Client: My target is a 2Fe-2S ferredoxin from Cytophagales. The site is made mostly of loops, with some helical residues, and mixes basic side chains with nonpolar ones.

The target sequence is: MPRILIRNLNDKVVTAKDNSTSILNIIHESGIDWMHACGAKGRCTSCKMIVHEGLDKMGEDSEAEKRFRAMGRLKDNQRLACQNQLTADLEVSVAEENKFPHMNYSE

The starting design, an 87-residue minibinder, is: GPLYEREAEFILKEKKIEDPEATADLLIDTAAKYVYKEFGATNIEAESKFDKKKNELKVKVKFLARIEPSGKKGEPIKIKMKREDLQ

The predicted pose of the binder on its target:
Amino acid sequence: MPRILIRNLNDKVVTAKDNSTSILNIIHESGIDWMHACGAKGRCTSCKMIVHEGLDKMGEDSEAEKRFRAMGRLKDNQRLACQNQLTADLEVSVAEENKFPHMNYSE
Amino acid sequence: GPLYEREAEFILKEKKIEDPEATADLLIDTAAKYVYKEFGATNIEAESKFDKKKNELKVKVKFLARIEPSGKKGEPIKIKMKREDLQ
């Protein structure tokens, strides 16, 4: 099963039980708080992740990702966790602007 | 400290909103980041409404924060937005 390594959460590794669900759901099921202001409907970028490794293995942008990228709200190395499934190993970070004050990030 | 259920309302009014759906996306995104930074918000939920008659776009944001309500209970925090705030 593919894994997610979250660099700025002390290299926390999250393993999918099932890759038919979104990366956001996988993160939440592991007990990790991750922002999702629009209810995971692709109406915002609060679930964005910075992808350090595995970006080339991810599929094409969703329609939501295309829109936000065109508006300058999603950079080339960023994807929306709610819009993507985990199909290969990824290394990611929480974007600075999406960090929660109650969590202890390693960076 | 304890977490409180809070609500904020972000209002954008212009003479003409060319693309209300795209503008709503920008406003929701901006509003979510705002409450995160200003209030340390968690459990952020947002929805938008466009009033075509008034050319007014509202985003309501519900969230949890360690900010005790003051004054009358249940009044949302109201924030006026300009187009430039979305950049």

Consultant: Every structure and binding effect we discuss comes from computed models of the complex, and none is measured.

Client: What does A22I/L26P/K33N do to the starting design?

Consultant: Predicted binding is weaker, and the binder can no longer be placed reliably. Beforehand, its first helix sets A22 near target M71, L26 against target M71 and R73, and K33 in a hydrogen bond with target T45. Proline may disrupt that helix, though the mutations are not tested separately.

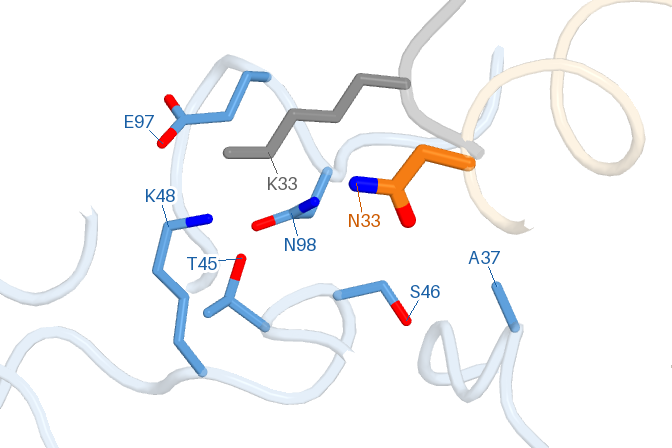
Binder K33N near target T45, K48 and E97, with the old side chain gray, the new one orange and target residues blue. Throughout, dashed lines are the polar contacts of just the one model drawn; the text follows the consensus of the predictions, so the two can differ.

Client: And D25R on its own?

Consultant: It is predicted to impair binding, again with no dependable pose. Binder D25, on the same helix, forms salt bridges with target R43 and R67 and rests against F68. An arginine would presumably be repelled by those positive charges.

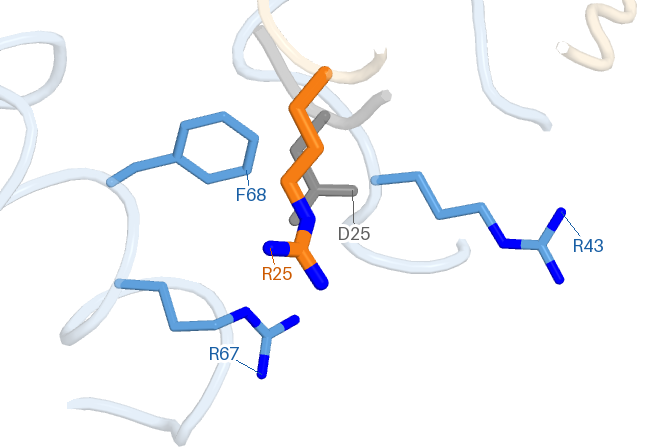
Binder D25R with target R43, R67 and F68.

Client: What about Y36L?

Consultant: Computed binding goes up sharply, and this becomes the working design. Further along the first helix, the tyrosine contacts target M35 and the stretch from E97 to P101, hydrogen bonding to the backbone of K99 and F100. Leucine keeps contact with M35, N98 and F100 without those bonds. Elsewhere, binder D25 gains packing against target R43, while binder K33 loses its hydrogen bond to target T45. I infer that a smaller nonpolar side chain lets the helix seat better.

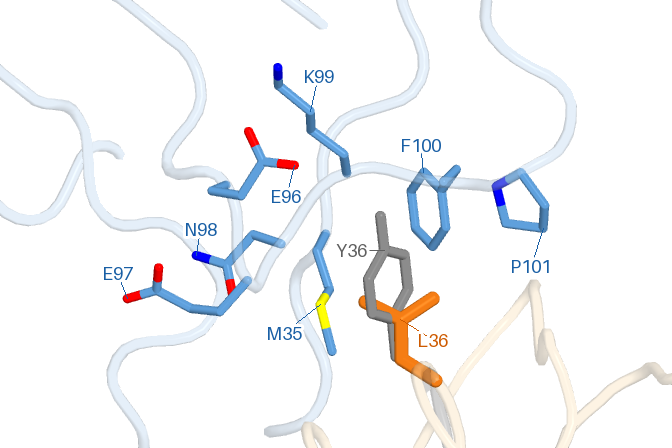
Binder Y36L among target M35, N98, K99, F100 and P101.

Client: With L36 in place, how does L86Q fare?

Consultant: Predicted binding is much weaker. This loop residue near the binder's C-terminus hydrogen bonds to target R73 through its backbone, and glutamine does the same. The contacts leave the drop unexplained.

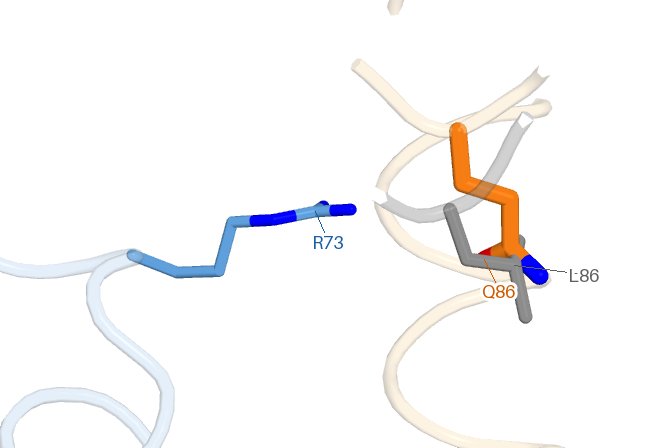
Binder L86Q beside target R73.

Client: What happens with E68K?

Consultant: It is predicted to be neutral, so the working design keeps E68. Neither side chain at this binder loop position makes lasting contact with the target, which is probably why reversing the charge matters little.

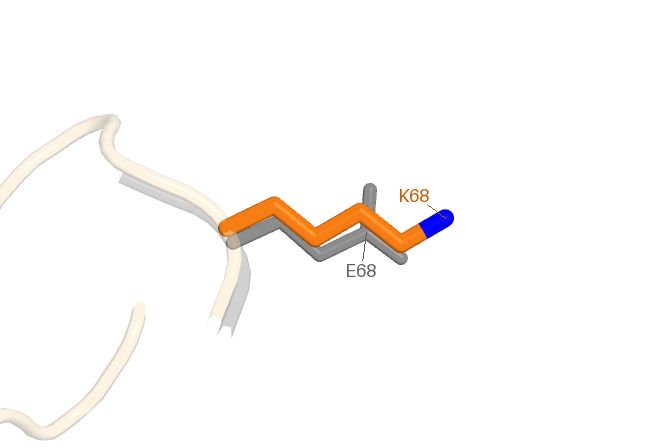
Binder E68K, with no target residue near enough to draw.

Client: How about D29E/L86F/Q87N?

Consultant: That design is far less likely to bind, by the model, and its placement is uncertain. Binder D29, in the first helix, lies against target C44 and T45, hydrogen bonds to the side chain and backbone of T45, and forms a salt bridge with R73. Binder L86 bonds to the same arginine, and Q87 grazes it. Glutamate keeps the charge but may be too long for this arrangement, although the tail mutations could also be responsible.

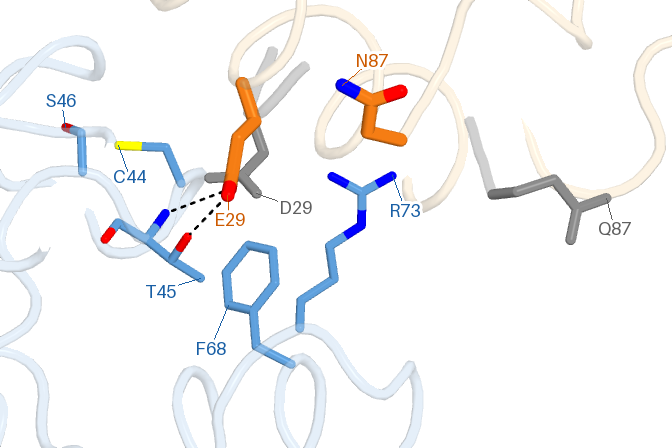
Binder D29E/Q87N with target C44, T45 and R73.

Client: What is the prediction for A24Y/D25S/A46V?

Consultant: Computed binding goes down steeply. Binder S25 hydrogen bonds with the target's R43 backbone and with R73, but the aspartate's salt bridges are gone, as is the bond from binder T30 to target R73. Binder position 24 only brushes target R43 either way, and V46, in the second strand, trades a backbone hydrogen bond with target A37 for packing. Losing the charge at 25 is a plausible cause, even though binder E21 now pairs with target R43.

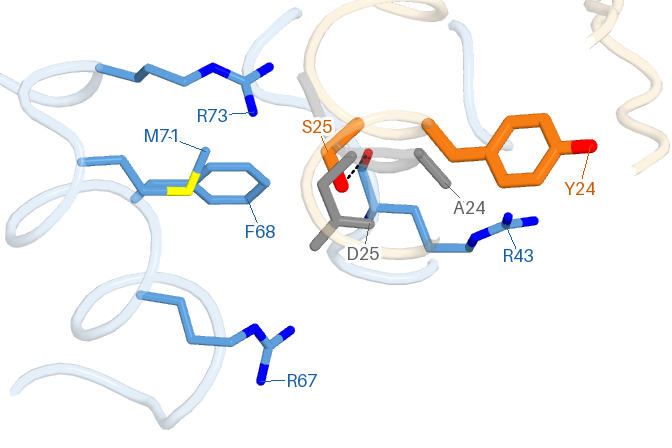
Binder A24Y/D25S with target R43, R67, F68 and R73.

Client: And A24N/D29T/L86H?

Consultant: The combination is predicted to be strongly deleterious. Binder T29 loses the aspartate's network and only skims target M35, S46, E97 and N98, while binder N24 and H86 have no stable partners. The binder shifts, and its D25 leaves target R43 and R67 to hydrogen bond with T45. This suggests that D29 helps hold the helix in register, though no design changes it alone.

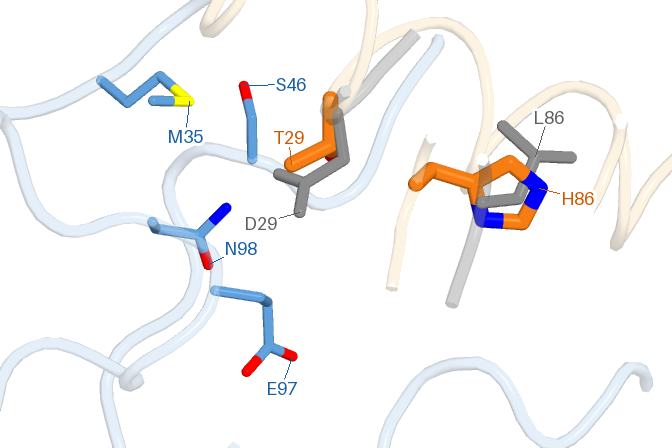
Binder D29T/L86H with target M35, S46, E97 and N98, the old binder overlaid on the new pose.

Client: What comes of L26V/A32M/G40L?

Consultant: Much weaker predicted binding. Binder V26 still meets target M71 and R73, and loop residue L40 loses the glycine's faint contact with target P101. Binder M32 presses against target A37 and C38, where alanine only grazed M35 and A37. The pose moves, taking binder D25 off target R43 and F68. Extra bulk at 32 may push the helix out of place.

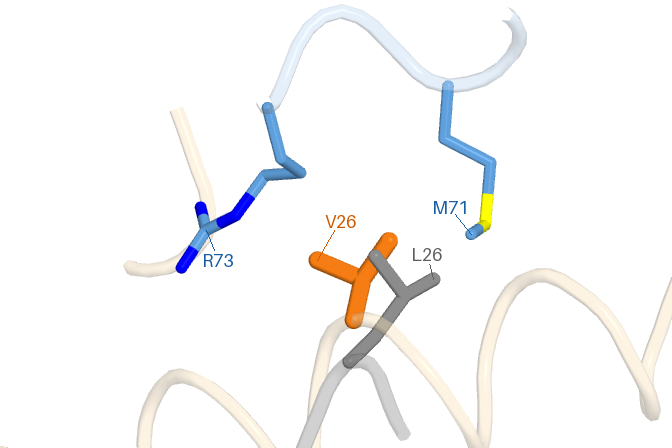
Binder L26V with target M71 and R73.

Client: How does I28L/E45K/A46G compare?

Consultant: It is predicted to improve binding, and these mutations join L36 in the working design. On the helix, binder L28 keeps the contact with target R43 and adds C38. On the strand, binder K45 lies against target H36, whereas the glutamate hardly reached A37, and binder G46 retains the backbone hydrogen bond to target A37. Binder I44 also moves from target A37 to M35. A closer fit along this target loop may explain the gain, but no single mutation can take the credit.

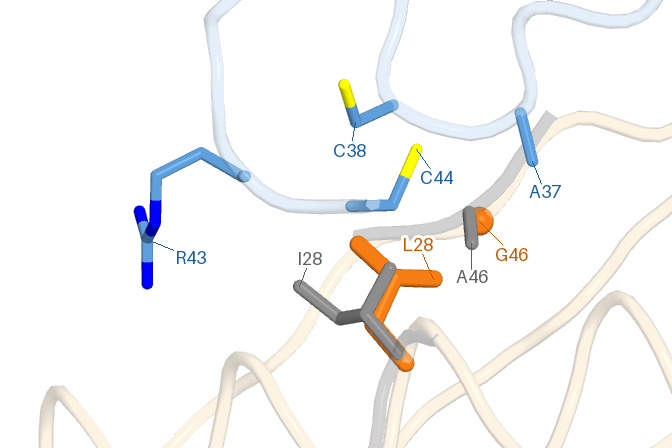
Binder I28L/A46G with target A37, C38, R43 and C44.

Client: From there, what does G46V do?

Consultant: Computed binding is essentially unchanged, and G46 stays. Valine keeps the backbone bond and adds packing against target A37 and C38. Meanwhile binder L28 loses target C38, binder K45 loses target H36, and binder I44 returns from target M35 to A37. The gains and losses appear to cancel.

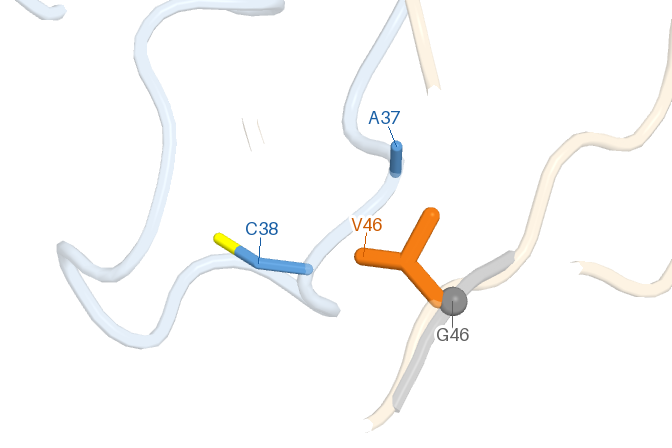
Binder G46V beside target A37 and C38.

Client: What about L28I/L36I/I44A?

Consultant: By the model, it is much less likely to bind. Binder I28 loses target C38, and binder A44 touches target A37 in place of M35. Binder L36, which in the working design now meets target N98, K99 and F100, gives way to an isoleucine meeting M35 and N98. New contact between binder R66 and target H102 does not compensate. Isoleucine branches close to the backbone and may fit these helix positions less well, but the shorter residue at 44 could matter too.

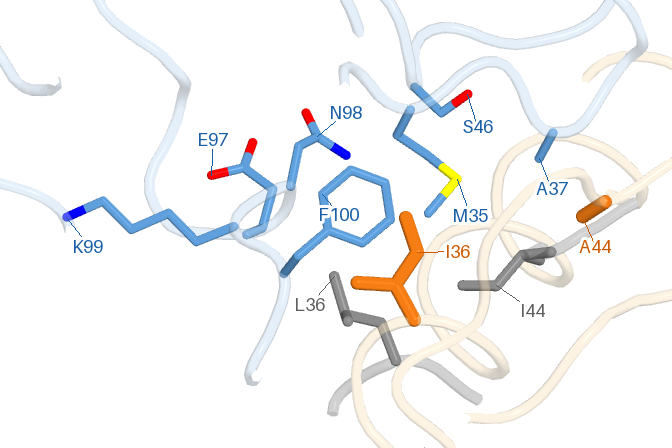
Binder L36I/I44A with target M35, A37, N98 and F100.

Client: And L28K?

Consultant: It is predicted to impair binding severely. Lysine keeps the leucine's contact with target C38 but loses R43. A positive charge probably sits poorly beside that arginine, whose hydrocarbon stem can accommodate leucine or isoleucine.

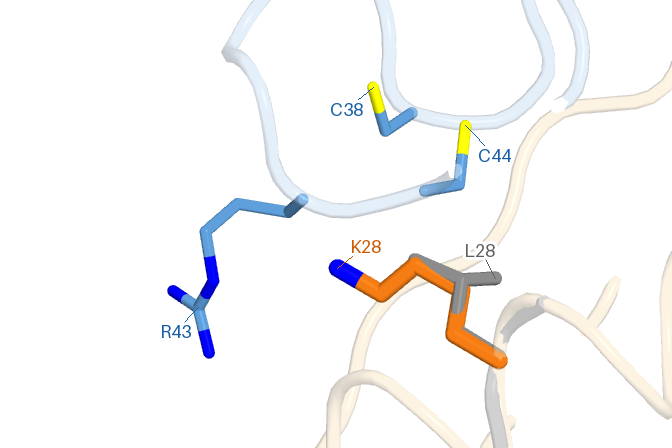
Binder L28K with target C38, R43 and C44.

Client: How does D25Y/R66I/L86V turn out?

Consultant: Computed binding goes down. Binder Y25 spreads over target R43, R67, F68 and M71 but forms no salt bridges, and binder D29 loses contact with target C44. In the binder's loops, I66 gains contact with target P101, and V86 keeps the backbone bond to target R73. The added packing seems not to replace the lost charge pairing, though the change at 86 may contribute.

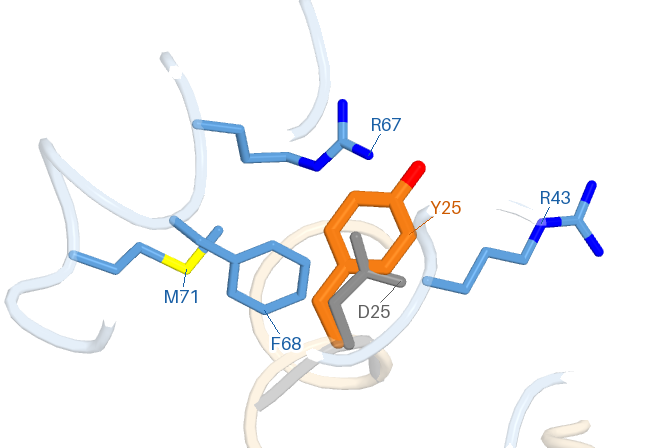
Binder D25Y with target R43, R67, F68 and M71.

Client: What is the effect of I44V?

Consultant: The mutation is predicted to be neutral and is not carried forward. Valine in this binder loop rests against target M35 just as isoleucine does, so the extra carbon appears dispensable.

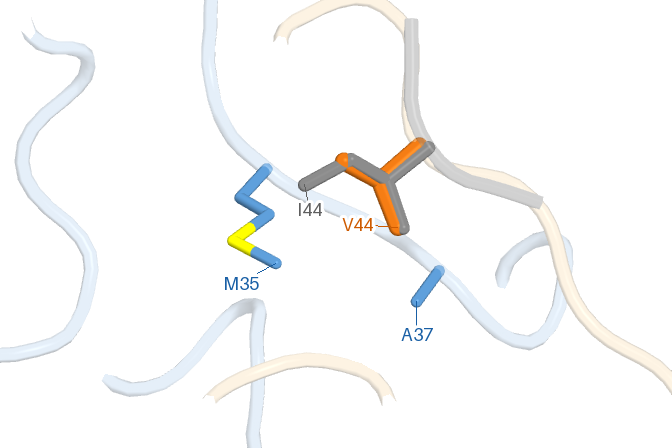
Binder I44V near target M35 and A37.

Client: And L36F/I44A/K45S?

Consultant: Predicted binding is far weaker. Binder F36 contacts target M35 and F100 but gives up N98 and K99. Binder A44 swaps target M35 for A37, and binder S45 replaces packing against target H36 with a backbone hydrogen bond to A37. Binder N43 and S48 pick up target H36 and R43 respectively, while binder D25 loses its packing against that arginine. An aromatic ring may be too bulky at 36, as the tyrosine suggests, but this design shares I44A with the L36I design, so the cause remains open.

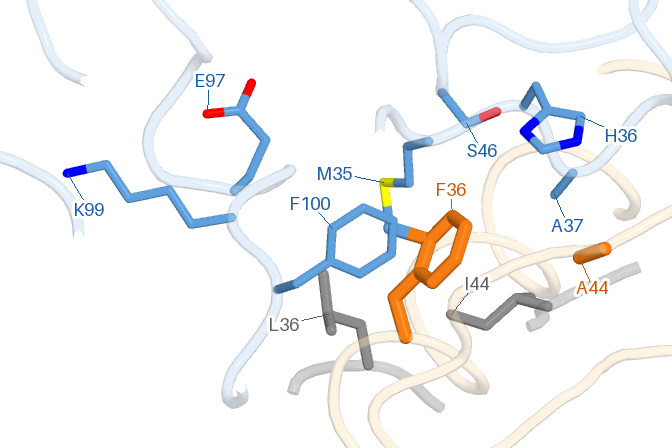
Binder L36F/I44A with target M35, H36, A37 and F100.

Client: Which design is best overall?

Consultant: The working design carrying I28L/Y36L/E45K/A46G. Its predicted binding is much stronger than the starting design's, and its interface is modelled with confidence.

Its sequence is: GPLYEREAEFILKEKKIEDPEATADLLLDTAAKYVLKEFGATNIKGESKFDKKKNELKVKVKFLARIEPSGKKGEPIKIKMKREDLQ

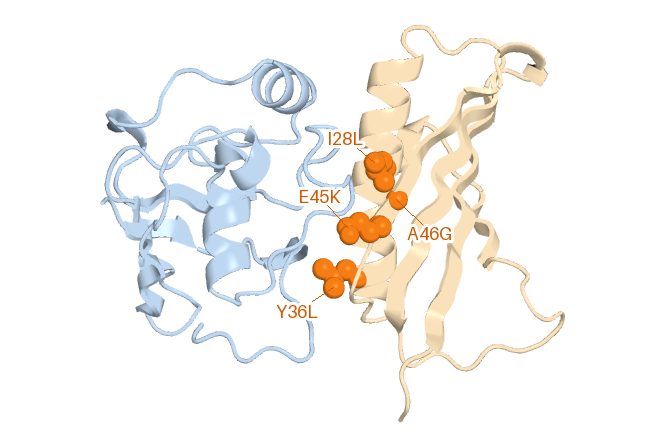
The whole final complex, with the target pale blue, the binder pale orange and side chains that differ from the start as orange spheres.

Client: So what does this target want from a binder?

Consultant: The predictions favor a helix that offers aspartates to the target's arginines: binder D25 for target R43 and R67, and binder D29 for target R73 and T45. Beside them, binder L26 covers target M71 and R73, and binder T30 hydrogen bonds to that arginine. They also favor leucine at binder 36, against target N98 to F100, which is the clearest single gain, and a nonpolar residue such as leucine at binder 28, against target C38 and R43.

Along target M35 to A37, the favored arrangement has isoleucine or valine at binder 44, lysine at 45, and a backbone hydrogen bond from 46, where glycine and valine both serve. Leucine is preferred at binder 86, for reasons the contacts do not reveal.

By the model, avoid positive charge at binder 25 or 28, tyrosine at 36 and glutamine at 86. With less certainty, because the evidence comes from combined mutations, avoid other replacements for D25 or D29, proline within the helix, bulk at 32, isoleucine or phenylalanine at 36, and alanine at 44.